The target is a DUF4440 domain-containing protein with the sequence: MGTPLTPERVLQWEQRRRDAMLAGDAAALRELISGQVIYVHSSATRDTRDSYLKKISTGALRYLHLVLSDMQVQMVEGAALVTGRMQATVSRDGKEIPVRSAFLTVWVPEHGVWRLRAHQGTPVND

The starting binder is an antibody Fv, its heavy chain (HC) and light chain (LC) each numbered sequentially: VH: QVQLVQSGAEVKKPGSSVKVSCKASGYIDRNAFTHWVRQAPGQGLEWIGWIIAAVDLDEYNEKFKGKATITADESTNTAYMELSSLRSEDTAVYYCARSRKGFGLRYWGQGTLVTVSS VL: DIQMTQSPSTLSASVGDRVTITCRSSQSLREGNGFNRLEWYQQKPGKAPKLLIYKGSTLQSGVPARFSGSGSGTEFTLTISSLQPDDFATYYCFQNYGDRHTFGQGTKVEVK

A model of the two together, with the target as the first chain:
Amino acid sequence: MGTPLTPERVLQWEQRRRDAMLAGDAAALRELISGQVIYVHSSATRDTRDSYLKKISTGALRYLHLVLSDMQVQMVEGAALVTGRMQATVSRDGKEIPVRSAFLTVWVPEHGVWRLRAHQGTPVND
Amino acid sequence: QVQLVQSGAEVKKPGSSVKVSCKASGYIDRNAFTHWVRQAPGQGLEWIGWIIAAVDLDEYNEKFKGKATITADESTNTAYMELSSLRSEDTAVYYCARSRKGFGLRYWGQGTLVTVSS
Amino acid sequence: DIQMTQSPSTLSASVGDRVTITCRSSQSLREGNGFNRLEWYQQKPGKAPKLLIYKGSTLQSGVPARFSGSGSGTEFTLTISSLQPDDFATYYCFQNYGDRHTFGQGTKVEVK
Repeated sequence: MGTPLTPERVLQWEQRRRDAMLAGDAAALRELISGQVIYVHSSATRDTRDSYLKKISTGALRYLHLVLSDMQVQMVEGAALVTGRMQATVSRDGKEIPVRSAFLTVWVPEHGVWRLRAHQGTPVND
Repeated sequence: QVQLVQSGAEVKKPGSSVKVSCKASGYIDRNAFTHWVRQAPGQGLEWIGWIIAAVDLDEYNEKFKGKATITADESTNTAYMELSSLRSEDTAVYYCARSRKGFGLRYWGQGTLVTVSS
Repeated sequence: DIQMTQSPSTLSASVGDRVTITCRSSQSLREGNGFNRLEWYQQKPGKAPKLLIYKGSTLQSGVPARFSGSGSGTEFTLTISSLQPDDFATYYCFQNYGDRHTFGQGTKVEVK
């Protein structure tokens, strides 16, 4: 049994995810994201890991500005749940789009490595 | 700098297959695309497809789906393109090329001539 | 797939001439950050193509300043301000918008 999983370590995974998204680093994102991920954007569009990474790699989806805030972590048996807020500017299909959402992510262990298993964004109007 | 070295020219009979290699050396960007491009004699450039080895993703020109298979081995920094069911129309020079972050084919291999004749 | 059409197919010119090559796409190549997913390549017989311009108008390092790219959206132009002997070649536009990419048919620039 290694070092116990803590909320602080989960927030480090969220930071790596944010940094990789902003950098367009598909290889880093592939290491963080489960091959079985359920990924739902705040627009209600769904991606698989492969379709999401293809958008990142080709530049069909680019994060021009990205802040994750107000994150709370709940540790449960076999998973970590994160809620938070995302504020971003994305380039998608030739348009700059402001995005503000509340998100939920779920992280699970896969063969000893923790990976993003689910993401759901919900648009917010503040 | 990146250098791309391709395997040598091939002479093949119709109906056979060929596998061309493209080895990269120098600075390696794990998010770089490796592209394959062909040019039949006296003709223009045709894009065949790309692969990103570290992401295990590829994409093809629809014309070449079922004809070309692009693979890569990240551990040897080598990409491959296999052409199946060769016909005389597949006679061309085949190039590999690399782009960084989805734009600019800055590095090109020397080209591989594949000649298909009976 | 995005269609790419170059004009003219062949252009006869003399050293010192201003040369203009046009490329049209079947849909906009403009990114949300203002860049265009359009590149220009030069190819000489028996050699691999060479990148001249990317993002529509950005000159690749080592390419002479007489080359320039302009245009946006669906119409793009490669200009050679004063043609040199080394510039007789075939020129291709290339779109890399999204997943699947397309070369134009090419424009051969030959001595008059």

All structures and binding changes here are computed predictions, not measurements.

The first variant carries HC L57R, and predicted binding is sharply down from the starting design. HC Leu57, in CDR-H2, lies against Asp50, Leu53 and Lys54 of a target helix. Arginine could pair with the aspartate, but it also brings a positive charge beside a leucine and a lysine, which may be the greater cost. The variant cannot be placed reliably on the target, so this remains an inference. The starting design stays the current lead.

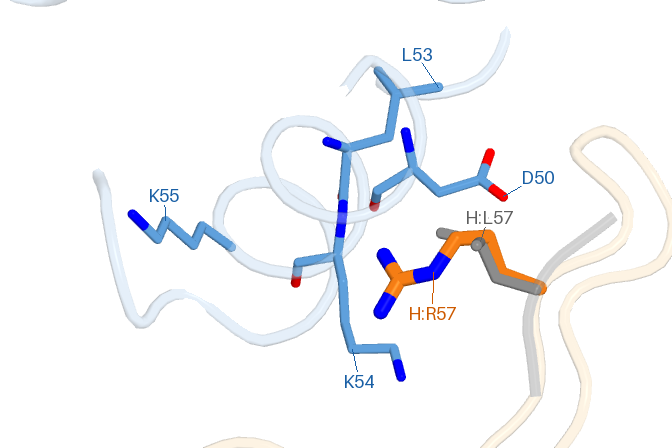
HC L57R is overlaid on the earlier pose, with the old side chain gray, the new one orange and target Asp50, Leu53 and Lys54 blue. Only one of the repeated predictions is pictured each time, with dashes for its possible hydrogen bonds; the discussion ignores those that don't recur across predictions.

The sequence containing LC G32L and D99P is predicted to bind much more loosely than the current lead. LC Leu32 keeps the backbone hydrogen bond to target Gly94 and adds packing on that residue and target Lys95. LC Pro99 gives up the aspartate's contact with target Lys54 and may also constrain CDR-L3. Either mutation could be responsible, and neither is kept.

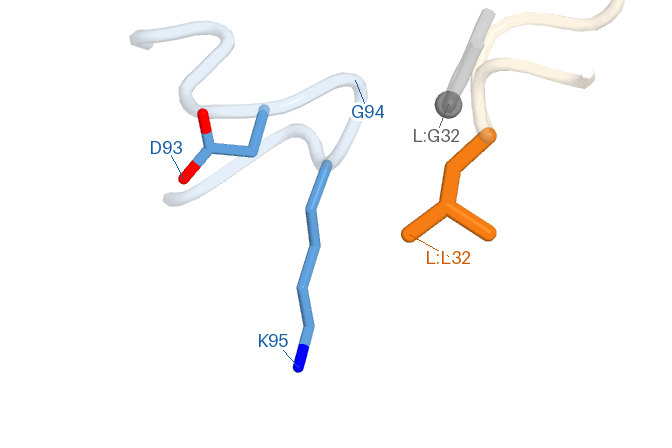
LC G32L is shown beside target Asp93, Gly94 and Lys95.

Modelled with the target, the variant combining HC N31F, F33Y and G102P appears a far weaker binder and is discarded. In the current lead, HC Asn31 hydrogen-bonds to target Asp25 and to the backbone of target Ala26 and Ala27. HC Phe33 rests on target Ser57 and Thr58, while HC Gly102 only grazes the serine. Phenylalanine cannot reproduce the asparagine's side-chain hydrogen bonds, a plausible cost, but three mutations and no dependable pose leave the cause open.

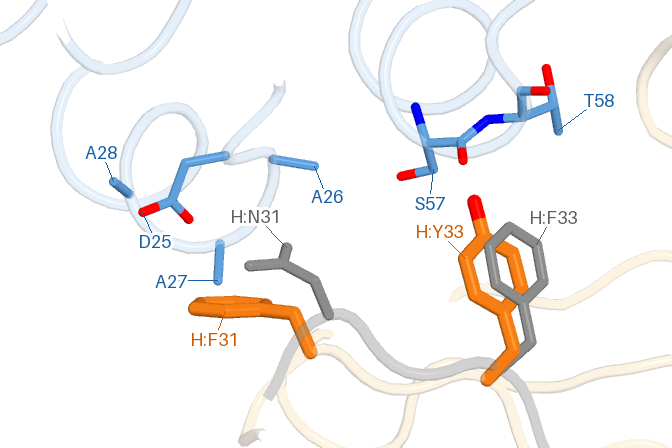
HC N31F and F33Y are overlaid on the earlier pose near target Asp25, Ala26, Ala27, Ser57 and Thr58.

Next comes HC G102F versus the current lead: the variant is predicted to bind tighter. Glycine offers almost no contact from this CDR-H3 position, whereas phenylalanine packs against target Arg62. An aromatic ring suits the flat guanidinium group and long aliphatic stem of arginine, which probably explains the gain. This variant becomes the current lead.

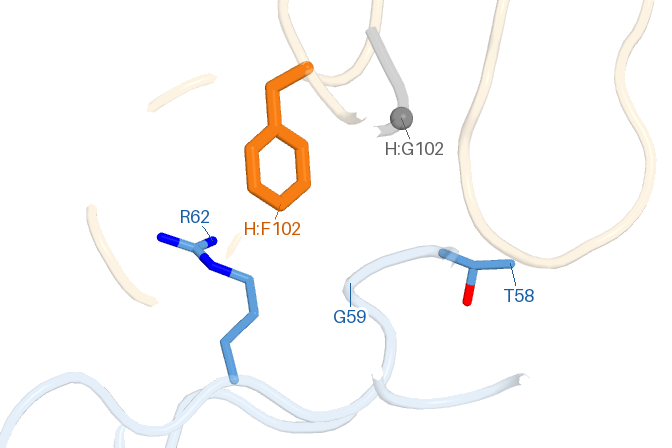
HC G102F is shown with target Thr58, Gly59 and Arg62.

Against the current lead, the variant with HC R30G and W50L loses heavily on predicted affinity and is dropped. HC Arg30 forms a salt bridge with target Glu31 and touches target Ala27, while HC Trp50 leans on target Lys54. No trustworthy pose emerges for the variant, but removing a charge pair and shrinking a broad aromatic surface could both contribute.

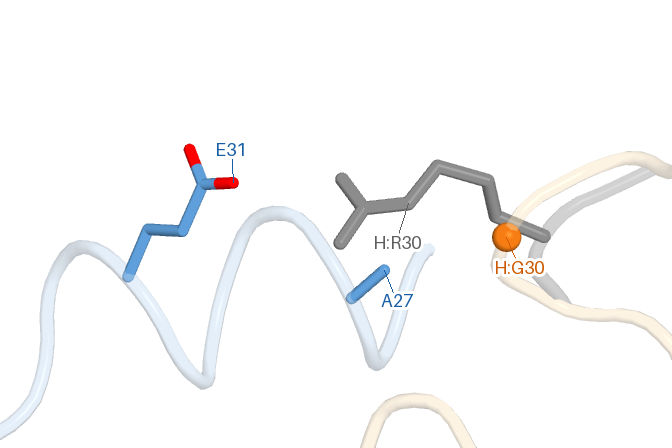
HC R30G is shown with target Ala27 and Glu31.

For HC I52H with V55D, the prediction is that binding falls steeply, so the current lead stands. HC Ile52 only skims target Ser57, but HC Val55 sits against target Ala26 and Ala27, its backbone hydrogen-bonded to target Arg30. Aspartate would probably pay to shed water against those alanines, even with an arginine nearby. The variant's placement is uncertain, and the histidine may share the blame.

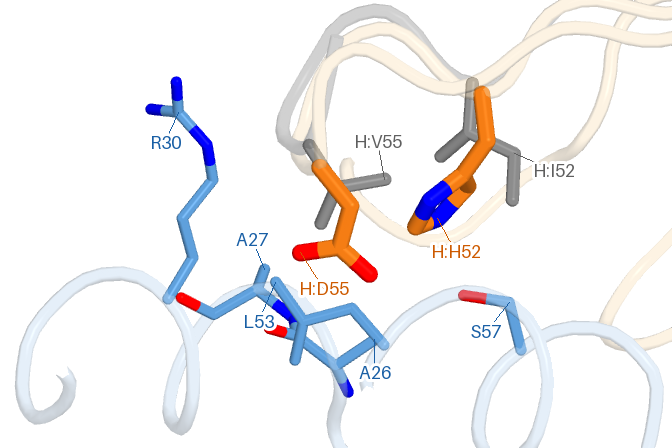
HC V55D and I52H are overlaid on the earlier pose near target Ala26, Ala27, Arg30 and Ser57.

The sequence containing HC N31S alone is expected to bind more loosely and is not kept. Serine makes no lasting contact where asparagine bonds to target Asp25 and the backbone of target Ala26 and Ala27. It is polar, but apparently too short to serve this network. New contacts elsewhere, from HC Asp58 to target Lys54 and from HC Phe102 to target Thr58, do not compensate.

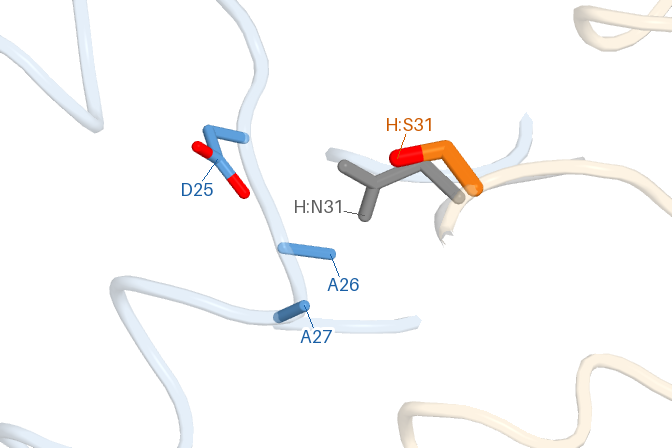
HC N31S is shown with target Asp25, Ala26 and Ala27.

In the modelled complex, the LC G32K variant seems a weaker binder, and it is set aside. LC Gly32 only brushes the target in the current lead. Lysine packs against target Gly94 and Lys95, and LC Asp99 gains a salt bridge to target Lys54. These added contacts do not explain the loss, although placing one lysine beside another or losing glycine's flexibility might.

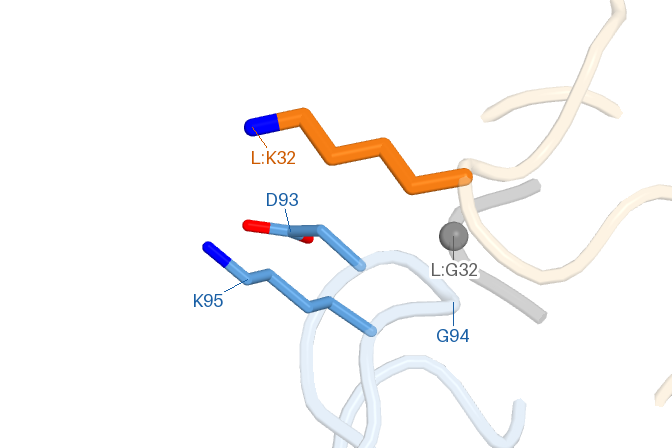
LC G32K is shown beside target Asp93, Gly94 and Lys95.

Now take HC W50Y with LC G98A and D99L versus the current lead: the variant binds more weakly in the prediction. HC Trp50 and LC Asp99 both pack against target Lys54, which their replacements hardly reach, and LC Ala98 loses the glycine's faint touch on target Thr58. HC Val55 also loses contacts with target Ala27 and Arg30. A looser hold on these helices may outweigh the contacts gained elsewhere, and the current lead is unchanged.

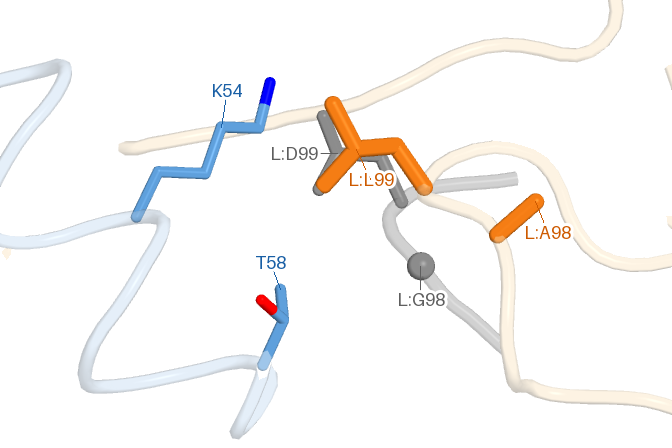
LC D99L and G98A are shown with target Lys54 and Thr58.

Against the current lead, the variant with LC G32Y, R37G and G98S loses on computed affinity and is also dropped. LC Tyr32 gains packing on target Leu64, Ser91 and Gly94, while LC Ser98 finds no stable partner. Removing LC Arg37 eliminates a hydrogen bond to the backbone of target Thr58. New packing on that threonine by HC Lys101 and LC Asp99 may be a poor substitute, though no mutation is isolated here.

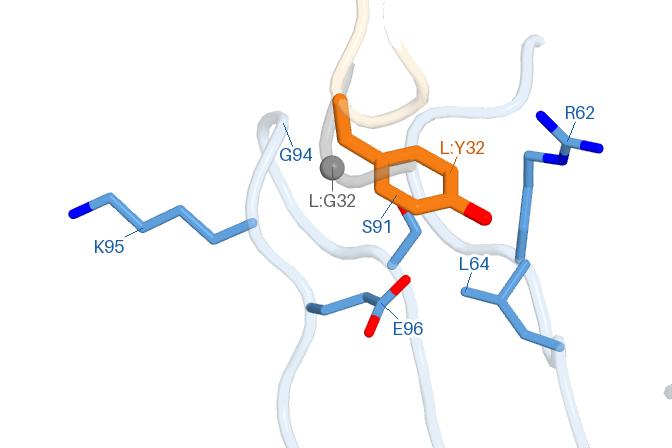
LC G32Y is shown with target Leu64, Ser91, Gly94 and their neighbours.

The call for LC N33E with D99G is that predicted binding is up. LC Asn33 makes only glancing contacts, whereas glutamate forms a salt bridge with target Arg62 and packs against target Leu64. LC Gly99 gives up the packing on target Lys54, which gains a hydrogen bond from the HC Asp58 backbone. The new charge pair is an attractive explanation, but the glycine may help too. Both mutations pass into the current lead.

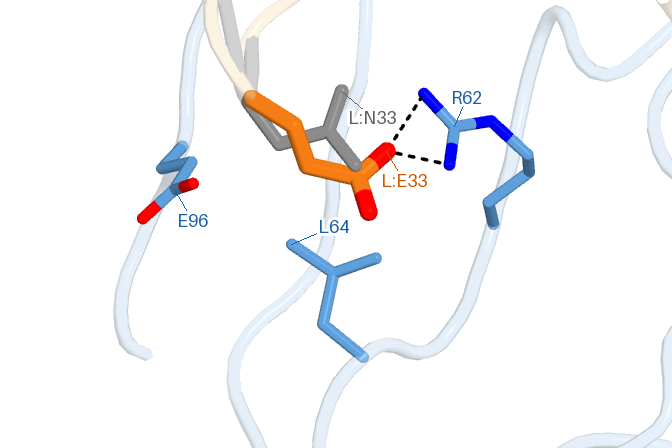
LC N33E is shown with target Arg62, Leu64 and Glu96.

The sequence containing HC V55L, HC K101V and LC G32A is predicted to bind more tightly than the current lead. HC Leu55 covers target Ala26, Ala27 and Arg30 as valine does, though without the backbone hydrogen bond. HC Val101 rests on target Thr58 and LC Ala32 on target Glu96, where their predecessors scarcely meet the target. LC Tyr97 regains a hydrogen bond to the backbone of target Asp93, while some packing elsewhere is lost. Modest nonpolar side chains may together improve the fit, and all three are carried forward.

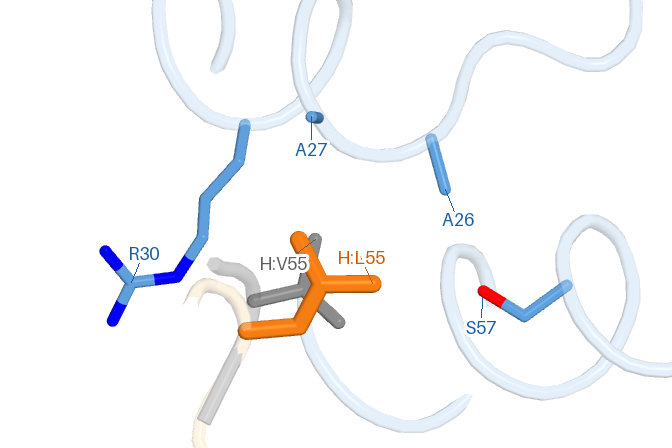
HC V55L is shown with target Ala26, Ala27 and Arg30.

Modelled in complex, the variant with HC L55V, HC F102G and LC E33N looks a much weaker binder and is rejected. All three mutations restore starting residues. HC Val55 recovers its backbone hydrogen bond to target Arg30, but target Arg62 loses both the HC Phe102 ring and the LC Glu33 salt bridge. Light-chain hydrogen bonds to target Ser91 and Asp93 also disappear. Given the earlier result for HC G102F alone, uncovering target Arg62 is probably part of the cost.

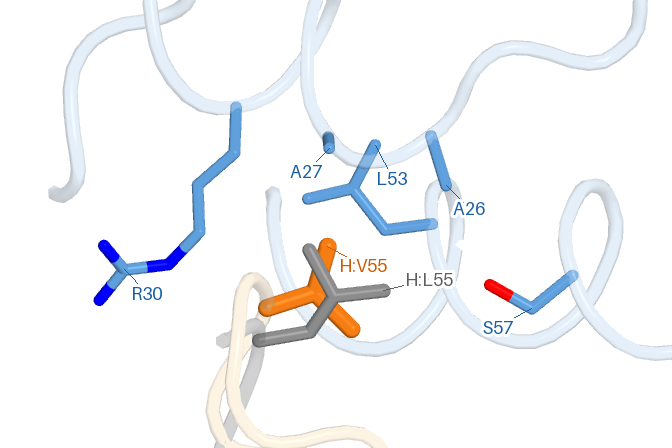
HC L55V is shown with target Ala26, Ala27, Arg30 and Leu53.

Compare LC E31L plus A32L with the current lead: the variant is predicted to bind more weakly and is not adopted. LC Glu31 forms a salt bridge with target Arg62 and a hydrogen bond with target Ser91, and leucine can supply neither. LC Leu32 extends its packing from target Glu96 to target Gly94 and Lys95. The lost polar contacts are a likely cause, though the added bulk could also matter.

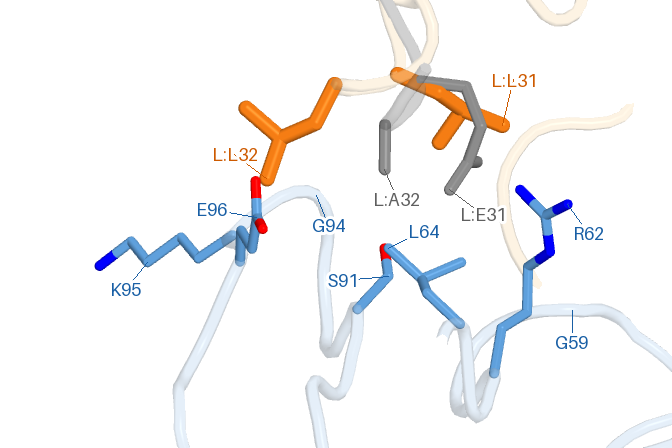
LC A32L and E31L are shown with target Arg62, Ser91, Gly94, Lys95 and Glu96.

The best design overall therefore carries HC V55L, K101V and G102F with LC G32A, N33E and D99G. It has a confidently modelled interface and is predicted to bind far better than the start. Its sequence is: VH: QVQLVQSGAEVKKPGSSVKVSCKASGYIDRNAFTHWVRQAPGQGLEWIGWIIAALDLDEYNEKFKGKATITADESTNTAYMELSSLRSEDTAVYYCARSRVFFGLRYWGQGTLVTVSS VL: DIQMTQSPSTLSASVGDRVTITCRSSQSLREAEGFNRLEWYQQKPGKAPKLLIYKGSTLQSGVPARFSGSGSGTEFTLTISSLQPDDFATYYCFQNYGGRHTFGQGTKVEVK

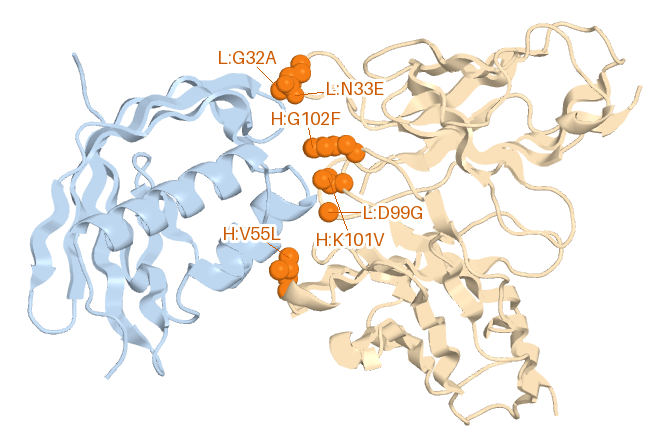
The final complex shows the target in pale blue and the binder in pale orange, with side chains that differ from the start as orange spheres.

The predictions favor a binder that surrounds target Arg62 with aromatic and acidic side chains: HC Phe102 and LC Phe35 for packing, LC Glu31 and Glu33 for salt bridges. Along the target helices, they favor nonpolar surfaces at HC Phe33, Trp50, Leu55, Leu57 and Val101, flanked by salt bridges from HC Arg30 to target Glu31 and from HC Glu59 to target Lys54. HC Asn31, LC Arg37 and LC Tyr97 supply hydrogen bonds to the target backbone. Of these residues, only HC Asn31, Leu57 and Phe102 are supported by single mutations; the rest are inferred from combined mutations or modelled contacts.

The predictions disfavor arginine at HC position 57, a shorter side chain at HC position 31 and, less certainly, aspartate at HC position 55 or a smaller replacement for HC Trp50. LC position 32 seems best kept small, since every variant with a bulky residue there adds contacts yet loses predicted affinity.